# Mutating a minibinder against an EthD domain-containing protein

The target is an EthD domain-containing protein from saccharomyceta.

Target sequence: MSFNLLILYACHDDAKFDMQYYLHVHMPLVERYWRPAGLLGWKVIEFGAHHQSGDYAGCPPPRIANLMTWEDEESYCAASKGPGASEICADAMTFSNRKPIFITGTTVDMG

Starting binder: MRISQEELERLFRLRASGSPEDREELADVQAELIERNFPGMDFDSGLWSRQQIFGMSDEEIEAFAAPLHRRLAERRARRAAAQ

The predicted pose of the binder on its target:
Amino acid sequence: MSFNLLILYACHDDAKFDMQYYLHVHMPLVERYWRPAGLLGWKVIEFGAHHQSGDYAGCPPPRIANLMTWEDEESYCAASKGPGASEICADAMTFSNRKPIFITGTTVDMG
Amino acid sequence: MRISQEELERLFRLRASGSPEDREELADVQAELIERNFPGMDFDSGLWSRQQIFGMSDEEIEAFAAPLHRRLAERRARRAAAQ
């Protein structure tokens, strides 16, 4: 069963996110270390104008997400402790002024 | 923010190195890029989630980030003094 890391960015009114750096510098760094370690793929989503429903309790929804899919949970856990993980995490300060939110889960089914 | 090809190659080289001197240079380069991208901005520049780095204590993560945080603070102090 594939395992997923969903990363949410820019969840605050004062959040800034540099998509150019993310796609062209950060993601190549991520792929260098994590693709060999079981990362199967990733999808970066930029959310559009606010025709969304739901209660956000005064906090705007995230503006960017990255859905990263791994071979299994063991691969994800090993990668997070493995080569390059610290560099990947430290690089986040270069493109995001706020901490992302991390949500993990197992793929149940696919359409 | 655009990164020149020279800057990008330097980053990759420094990240691949294990030497203490290159780690200090990496921290300096990263601090420059952070200040260029977010000049003087207050932001949550501290530790990322422990869930992101399994098995590392908050102390271990801070020790890894300390050279970067030091360089960033120095750059901001110099800018403040120049105003």
């Amino acid at each position: 069963m594939s395992f997923n890391l969903l990363i949410l960015y820019a969840c605050h009114d004062d959040a800034k996110f540099d998509m150019q750096y993310y796609l062209h510098v950060h993601m190549p760094l991520v792929e260098r270390y994590w693709r060999p370690a079981g990362l199967l793929g990733w999808k970066v989503i930029e959310f559009g104008a606010h025709h969304q429903s739901g209660d956000y309790a005064g906090c705007p929804p995230p503006r960017i997400a990255n859905l990263m899919t791994w071979e299994d949970e063991e691969s994800y856990c090993a990668a997070s402790k493995g080569p390059g993980a610290s560099e990947i995490c430290a690089d986040a300060m270069t493109f995001s002024n706020r901490k992302p939110i991390f949500i993990t889960g197992t793929t149940v089914d696919m359409g | 923010m655009r990164i020149s090809q020279e800057e990008l190659e330097r980053l990759f080289r420094l990240r691949a190195s294990g030497s203490p001197e290159d780690r200090e240079e990496l921290a300096d380069v990263q601090a420059e890029l952070i200040e260029r991208n977010f000049p003087g901005m207050d932001f949550d520049s501290g530790l990322w989630s422990r869930q992101q780095i399994f098995g590392m204590s908050d102390e271990e993560i801070e020790a890894f980030a300390a050279p970067l945080h030091r360089r960033l603070a120095e750059r901001r102090a110099r800018r403040a003094a120049a105003q």

All structures and binding outcomes described here are computed predictions, not measurements.

## F12→E/F38→A

In the starting binder, F12 in helix 1 rests against target R32, and loop residue F38 against target K16, F95 and S96. Changing them to glutamate and alanine is expected to reduce affinity. The variant cannot be placed reliably on the target, and the starting binder remains the current lead. Losing either aromatic surface could be responsible.

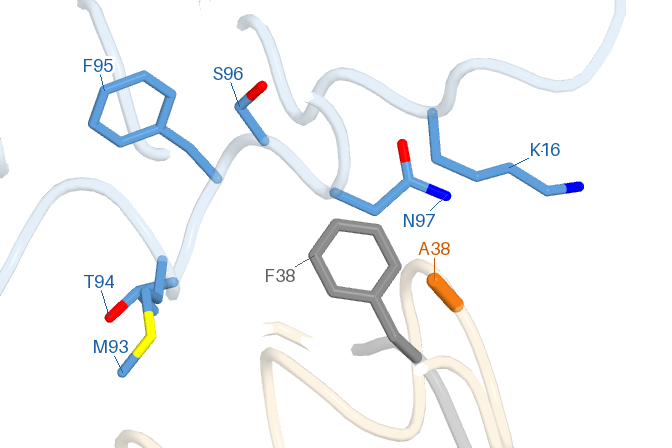
F38→A beside target K16, F95 and S96, with the old side chain gray, the new one orange and target residues blue. Here and below, any dashes link polar atoms that lie close in one sampled model; the text follows the consensus of the predictions, so the two can differ.

## Q30→V/W48→I/Q51→V

Binder W48 in helix 3 covers target C89, A90 and M93. Binder Q30 in helix 2 grazes target A90 and D91, as Q51 in helix 3 grazes target F102. Together the mutations are expected to reduce affinity, leaving no dependable binding mode. Isoleucine offers less surface than tryptophan, and β-branched residues may also weaken the helices.

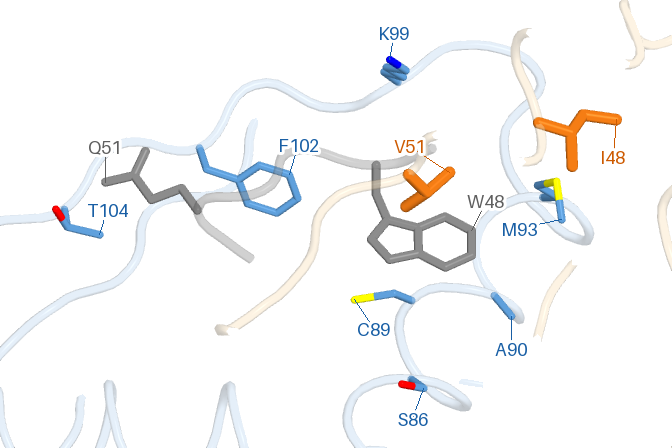
W48→I and Q51→V, overlaid on the earlier pose near target C89, A90, M93 and F102.

## Q30→E/N37→Q/F38→A

Alongside Q30 and F38, this variant alters binder N37 in helix 2, which hydrogen-bonds to target D18 and the backbone of T94. Reduced affinity is expected. The new contacts are uncertain, but the longer amide might misalign those bonds while alanine strips away neighboring packing.

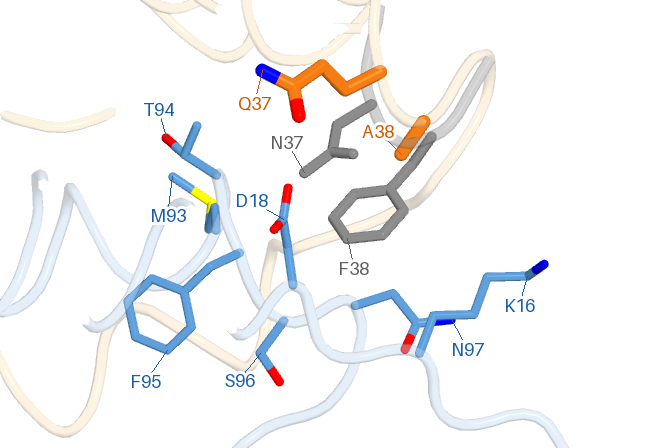
F38→A and N37→Q, overlaid on the earlier pose near target K16, D18, T94 and F95.

## Q30→Y/F38→H

Tyrosine replaces the lightly engaged binder Q30, and histidine replaces the F38 ring beside target K16, F95 and S96. The pair is expected to reduce affinity, and no convincing complex emerges. Histidine may be too polar here, or tyrosine too bulky.

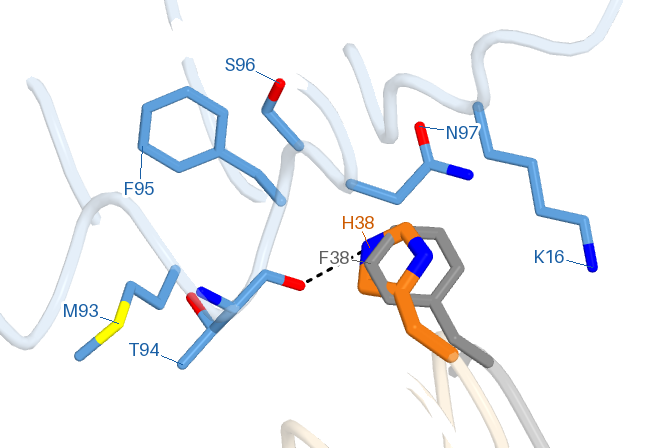
F38→H beside target K16, F95 and S96.

## S45→L/G46→N

In binder helix 3, S45 has no lasting target contact and G46 only brushes target K99. Affinity is expected to stay about the same, so neither mutation is kept. L45 reaches target M93, while N46 finds no stable partner. Binder W48 trades target C89 and A90 for A92 and R98, suggesting that gains and losses cancel.

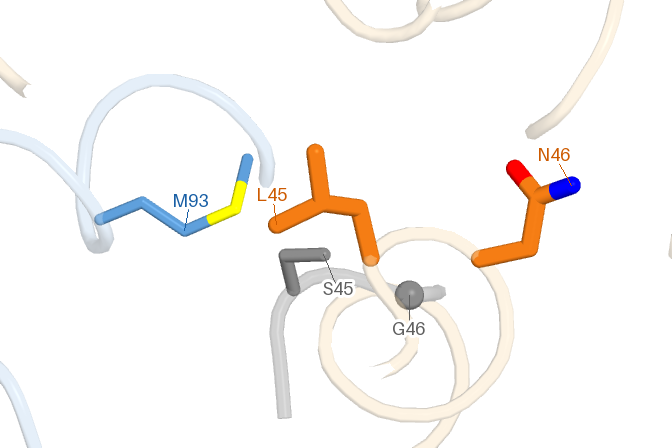
S45→L and G46→N near target M93, with the earlier binder overlaid on the new pose.

## R2→V/F38→P

Both binder positions lie in loops: R2 has no regular partner, whereas F38 meets target K16, F95 and S96. These mutations are expected to reduce affinity. The binding geometry is unresolved, though proline plausibly hurts by removing the aromatic ring and constraining the backbone.

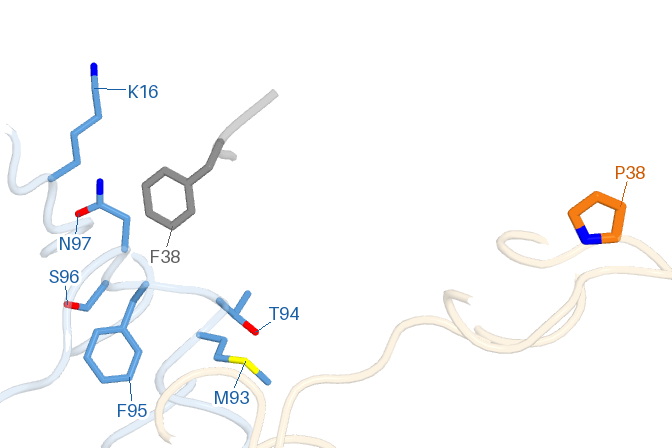
F38→P, overlaid on the earlier pose near target K16, F95 and S96.

## F12→Y/N37→H/Q51→V

Binder F12 contacts target R32, binder N37 bonds to target D18 and T94, and binder Q51 skims target F102. Replacing all three is expected to reduce affinity, with no trustworthy placement. Histidine may fail to reproduce asparagine's hydrogen bonds, but its effect cannot be separated from the others.

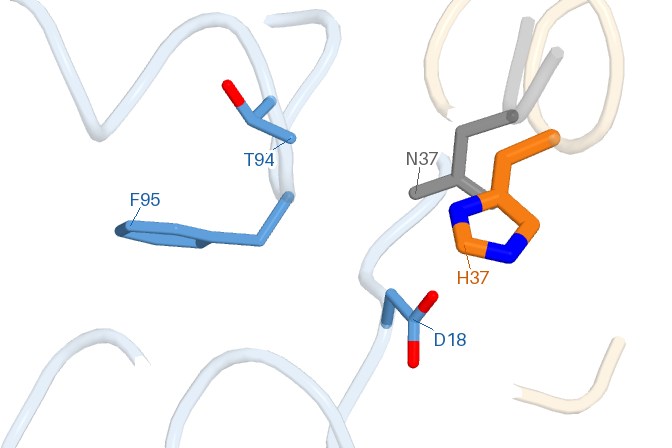
N37→H beside target D18, T94 and F95.

## D44→S

Binder D44, in the loop before helix 3, lightly touches target N97, R98 and K99. Serine alone is expected to reduce affinity. No reliable complex shows why, but aspartate's negative charge may matter beside the two basic target residues.

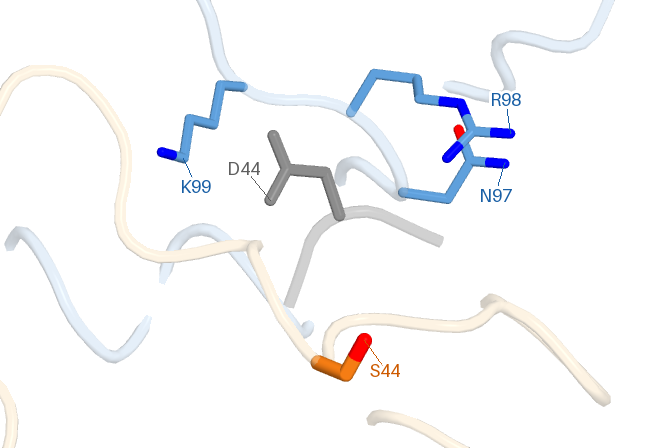
D44→S, overlaid on the earlier pose near target N97, R98 and K99.

## L8→Y/Q51→H

Binder L8 in helix 1 lies against target V25, and binder Q51 sits at the fringe of target F102. This variant is expected to enhance affinity and becomes the current lead. Y8 keeps the V25 contact, H51 has no consistent partner, and binder W48 exchanges target C89 and A90 for K99. These contacts do not clearly explain the gain.

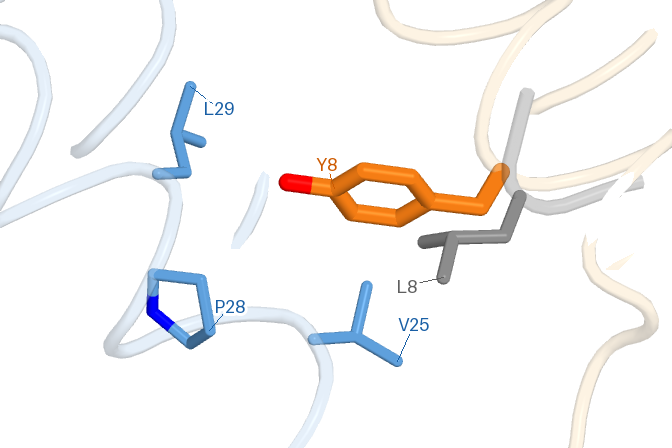
L8→Y beside target V25, P28 and L29.

## W48→S/S49→V/F54→W

In the current lead, W48 leans on target K99, its neighbor S49 is unengaged, and loop residue F54 grazes target Y76, S80 and K81. The triple mutation is expected to reduce affinity and yields no well-defined complex. Losing tryptophan's broad surface is one possible cause; crowding by the larger V49 or W54 is another.

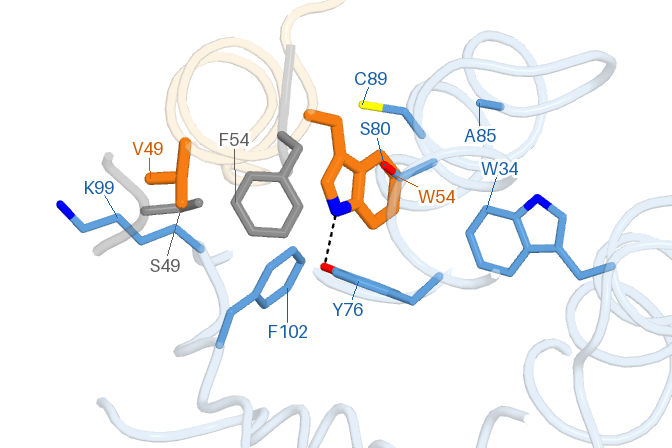
F54→W and S49→V near target Y76, S80, C89 and F102.

## Y8→R/M41→H/S45→P

Binder Y8 touches target V25, binder loop residue M41 touches target K16 and N97, and binder S45 lacks a partner. Enhanced affinity is expected, and all three mutations are carried forward. R8 still lies against V25, while H41 hydrogen-bonds to the N97 backbone. Elsewhere, binder R15 gains a salt bridge to target E87. P45 makes no persistent contact, but proline may stiffen the start of helix 3. Any of these could contribute.

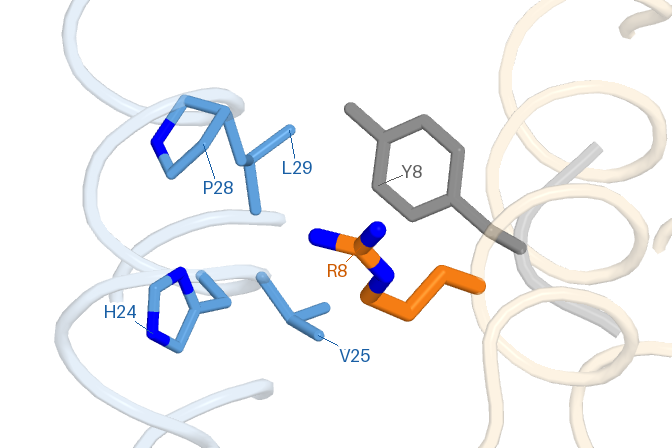
Y8→R beside target H24, V25, P28 and L29.

## R15→H

Binder R15 in helix 1 lies along target L29 and forms salt bridges with target E87 and D91. Histidine is expected to reduce affinity. It retains the L29 contact and hydrogen-bonds to target E87 and the R32 backbone, but both salt bridges disappear. This acidic patch apparently prefers a long, positively charged side chain to a shorter, mostly neutral one.

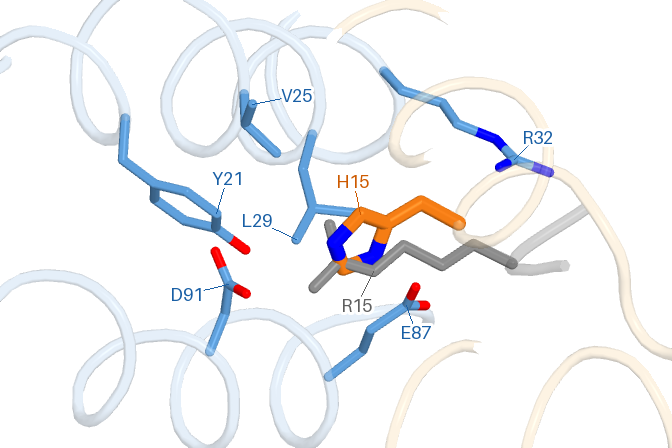
R15→H among target L29, R32, E87 and D91.

## M1→L

At the binder's N-terminus, M1 rests on target Y21. The change to leucine is expected to reduce affinity. L1 makes a backbone hydrogen bond with target D18 but loses Y21, suggesting that flexible, unbranched methionine fits the aromatic ring better.

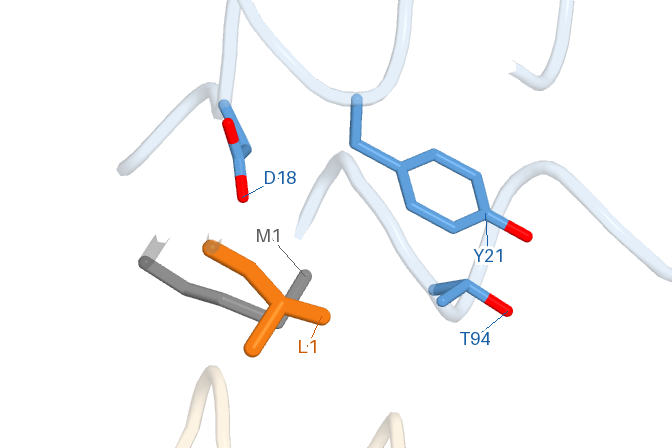
M1→L near target D18, Y21 and T94.

## R2→N/I34→T

Binder R2 has no sustained contact, while I34 in helix 2 nestles against target M93 and T94. The two mutations are expected to reduce affinity greatly. T34 still touches M93 and hydrogen-bonds to its backbone, but loses T94; binder H41 also loses its bond to target N97. The new hydrogen bond probably cannot repay the lost hydrophobic packing, although N2 may share the blame.

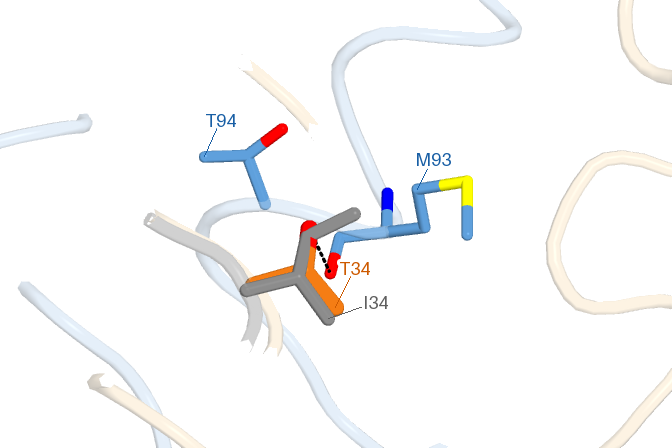
I34→T beside target M93 and T94.

## Q52→F

Binder Q52 in helix 3 makes no lasting contact with the target. Phenylalanine here is expected to enhance affinity and joins the current lead. Its ring settles against target C89 and F102, probably burying nonpolar surface that glutamine left unused. In binder helix 1, E9 also gains a salt bridge to target R32, and F12 reaches target Y33.

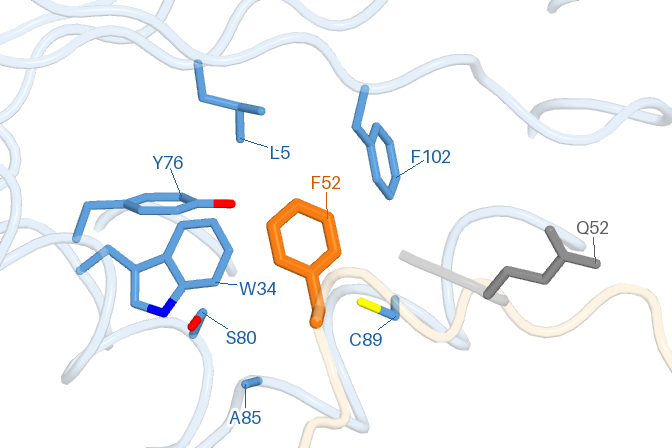
Q52→F near target W34, Y76, C89 and F102, with the earlier binder overlaid on the new pose.

## R15→H/M56→L

Binder R15 contacts target L29 and pairs with E87 and D91, whereas binder loop residue M56 is unengaged. This combination is expected to reduce affinity. L56 finds target A85 and S86, but H15 again gives up both salt bridges, and binder E9 loses its bridge to target R32. The added packing seems insufficient to compensate.

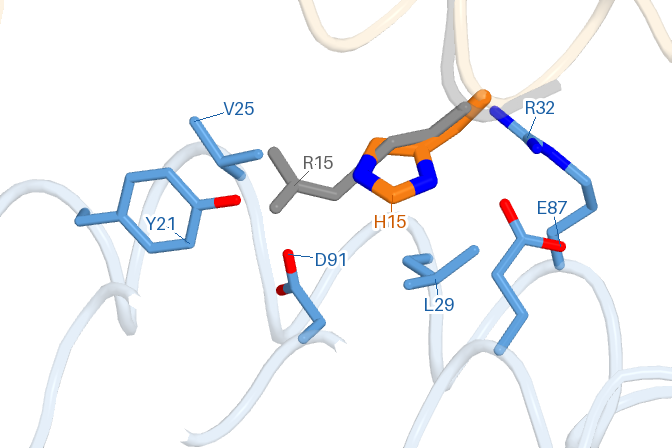
R15→H near target L29, E87 and D91, with the earlier binder overlaid on the new pose.

## F43→Y/S49→A

Binder loop residue F43 contacts target M93 and N97, while S49 in helix 3 has no stable partner. The mutations are expected to enhance affinity, and both are kept. Y43 stays against M93 and adds hydrogen bonds to the backbone of target M93 and S96. A49 remains unengaged but may stabilize its helix, so the new hydroxyl cannot take sole credit.

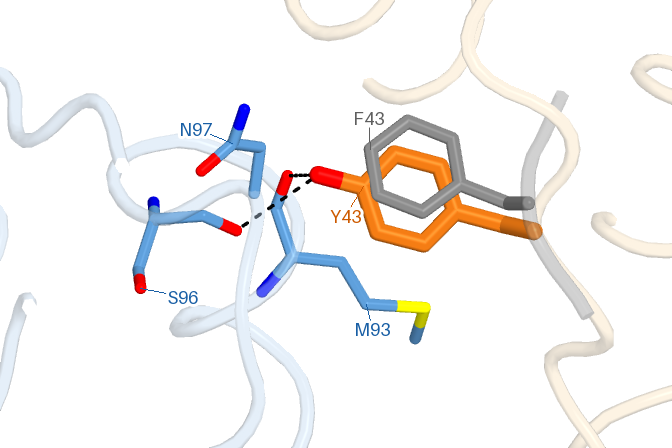
F43→Y beside target M93, S96 and N97.

## F12→E/F52→Q

Binder F12 now covers target L29, R32 and Y33, and binder F52 covers target C89, K99, P100 and F102. Making both polar is expected to reduce affinity sharply. E12 only brushes R32, Q52 disengages, and binder E9 loses its salt bridge. The result fits the earlier benefit of F52 and suggests, without isolating it, a role for F12.

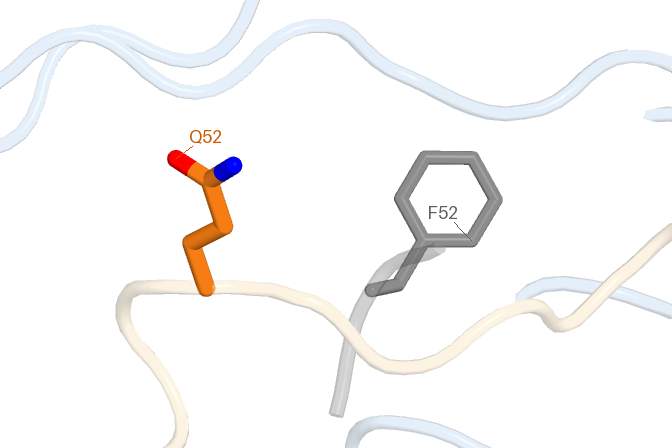
F52→Q, with the earlier binder overlaid on the new pose and no target residue close enough to draw.

## The final design and what the target favors

The best design is the F43→Y/S49→A variant, which carries L8→R/M41→H/F43→Y/S45→P/S49→A/Q51→H/Q52→F relative to the start. Together these mutations are expected to enhance affinity greatly, and the interface is modelled with confidence.

Final binder: MRISQEERERLFRLRASGSPEDREELADVQAELIERNFPGHDYDPGLWARHFIFGMSDEEIEAFAAPLHRRLAERRARRAAAQ

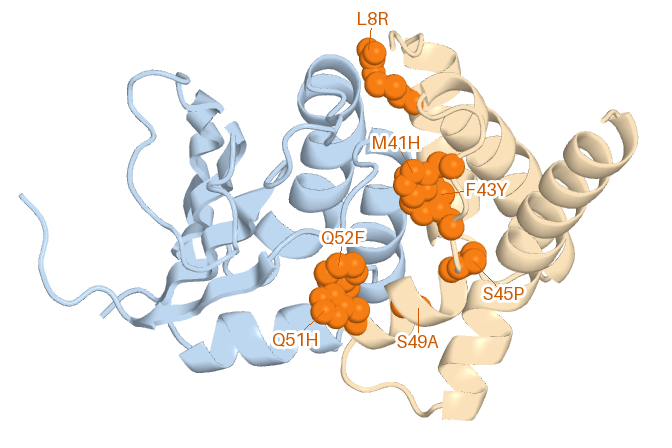
The final complex, with the target pale blue, the binder pale orange and side chains that differ from the start as orange spheres.

The predictions favor a hydrophobic center around target M93, supplied by binder I34, Y43, P45, W48 and L68. Aromatic binder residues extend it: F52 against target C89 and F102, F38 against target K16 and F95, and F12 against target L29, R32 and Y33. Binder N37, H41 and Y43 add hydrogen bonds to the target backbone between M93 and N97.

Single mutations give the clearest guidance. They favor a nonpolar ring at binder position 52, arginine at 15 facing target E87 and D91, aspartate at 44 near target R98 and K99, and methionine at 1 against target Y21. Binder position 8 appears more tolerant, since leucine, tyrosine and arginine all reach target V25.

The predictions disfavor removing the charges at binder positions 15 and 44. With less certainty, because these mutations came in combinations, they also disfavor replacing N37, shrinking F38 or W48, and making F12 or I34 polar. New hydrogen bonds look most useful when existing packing and salt bridges are preserved.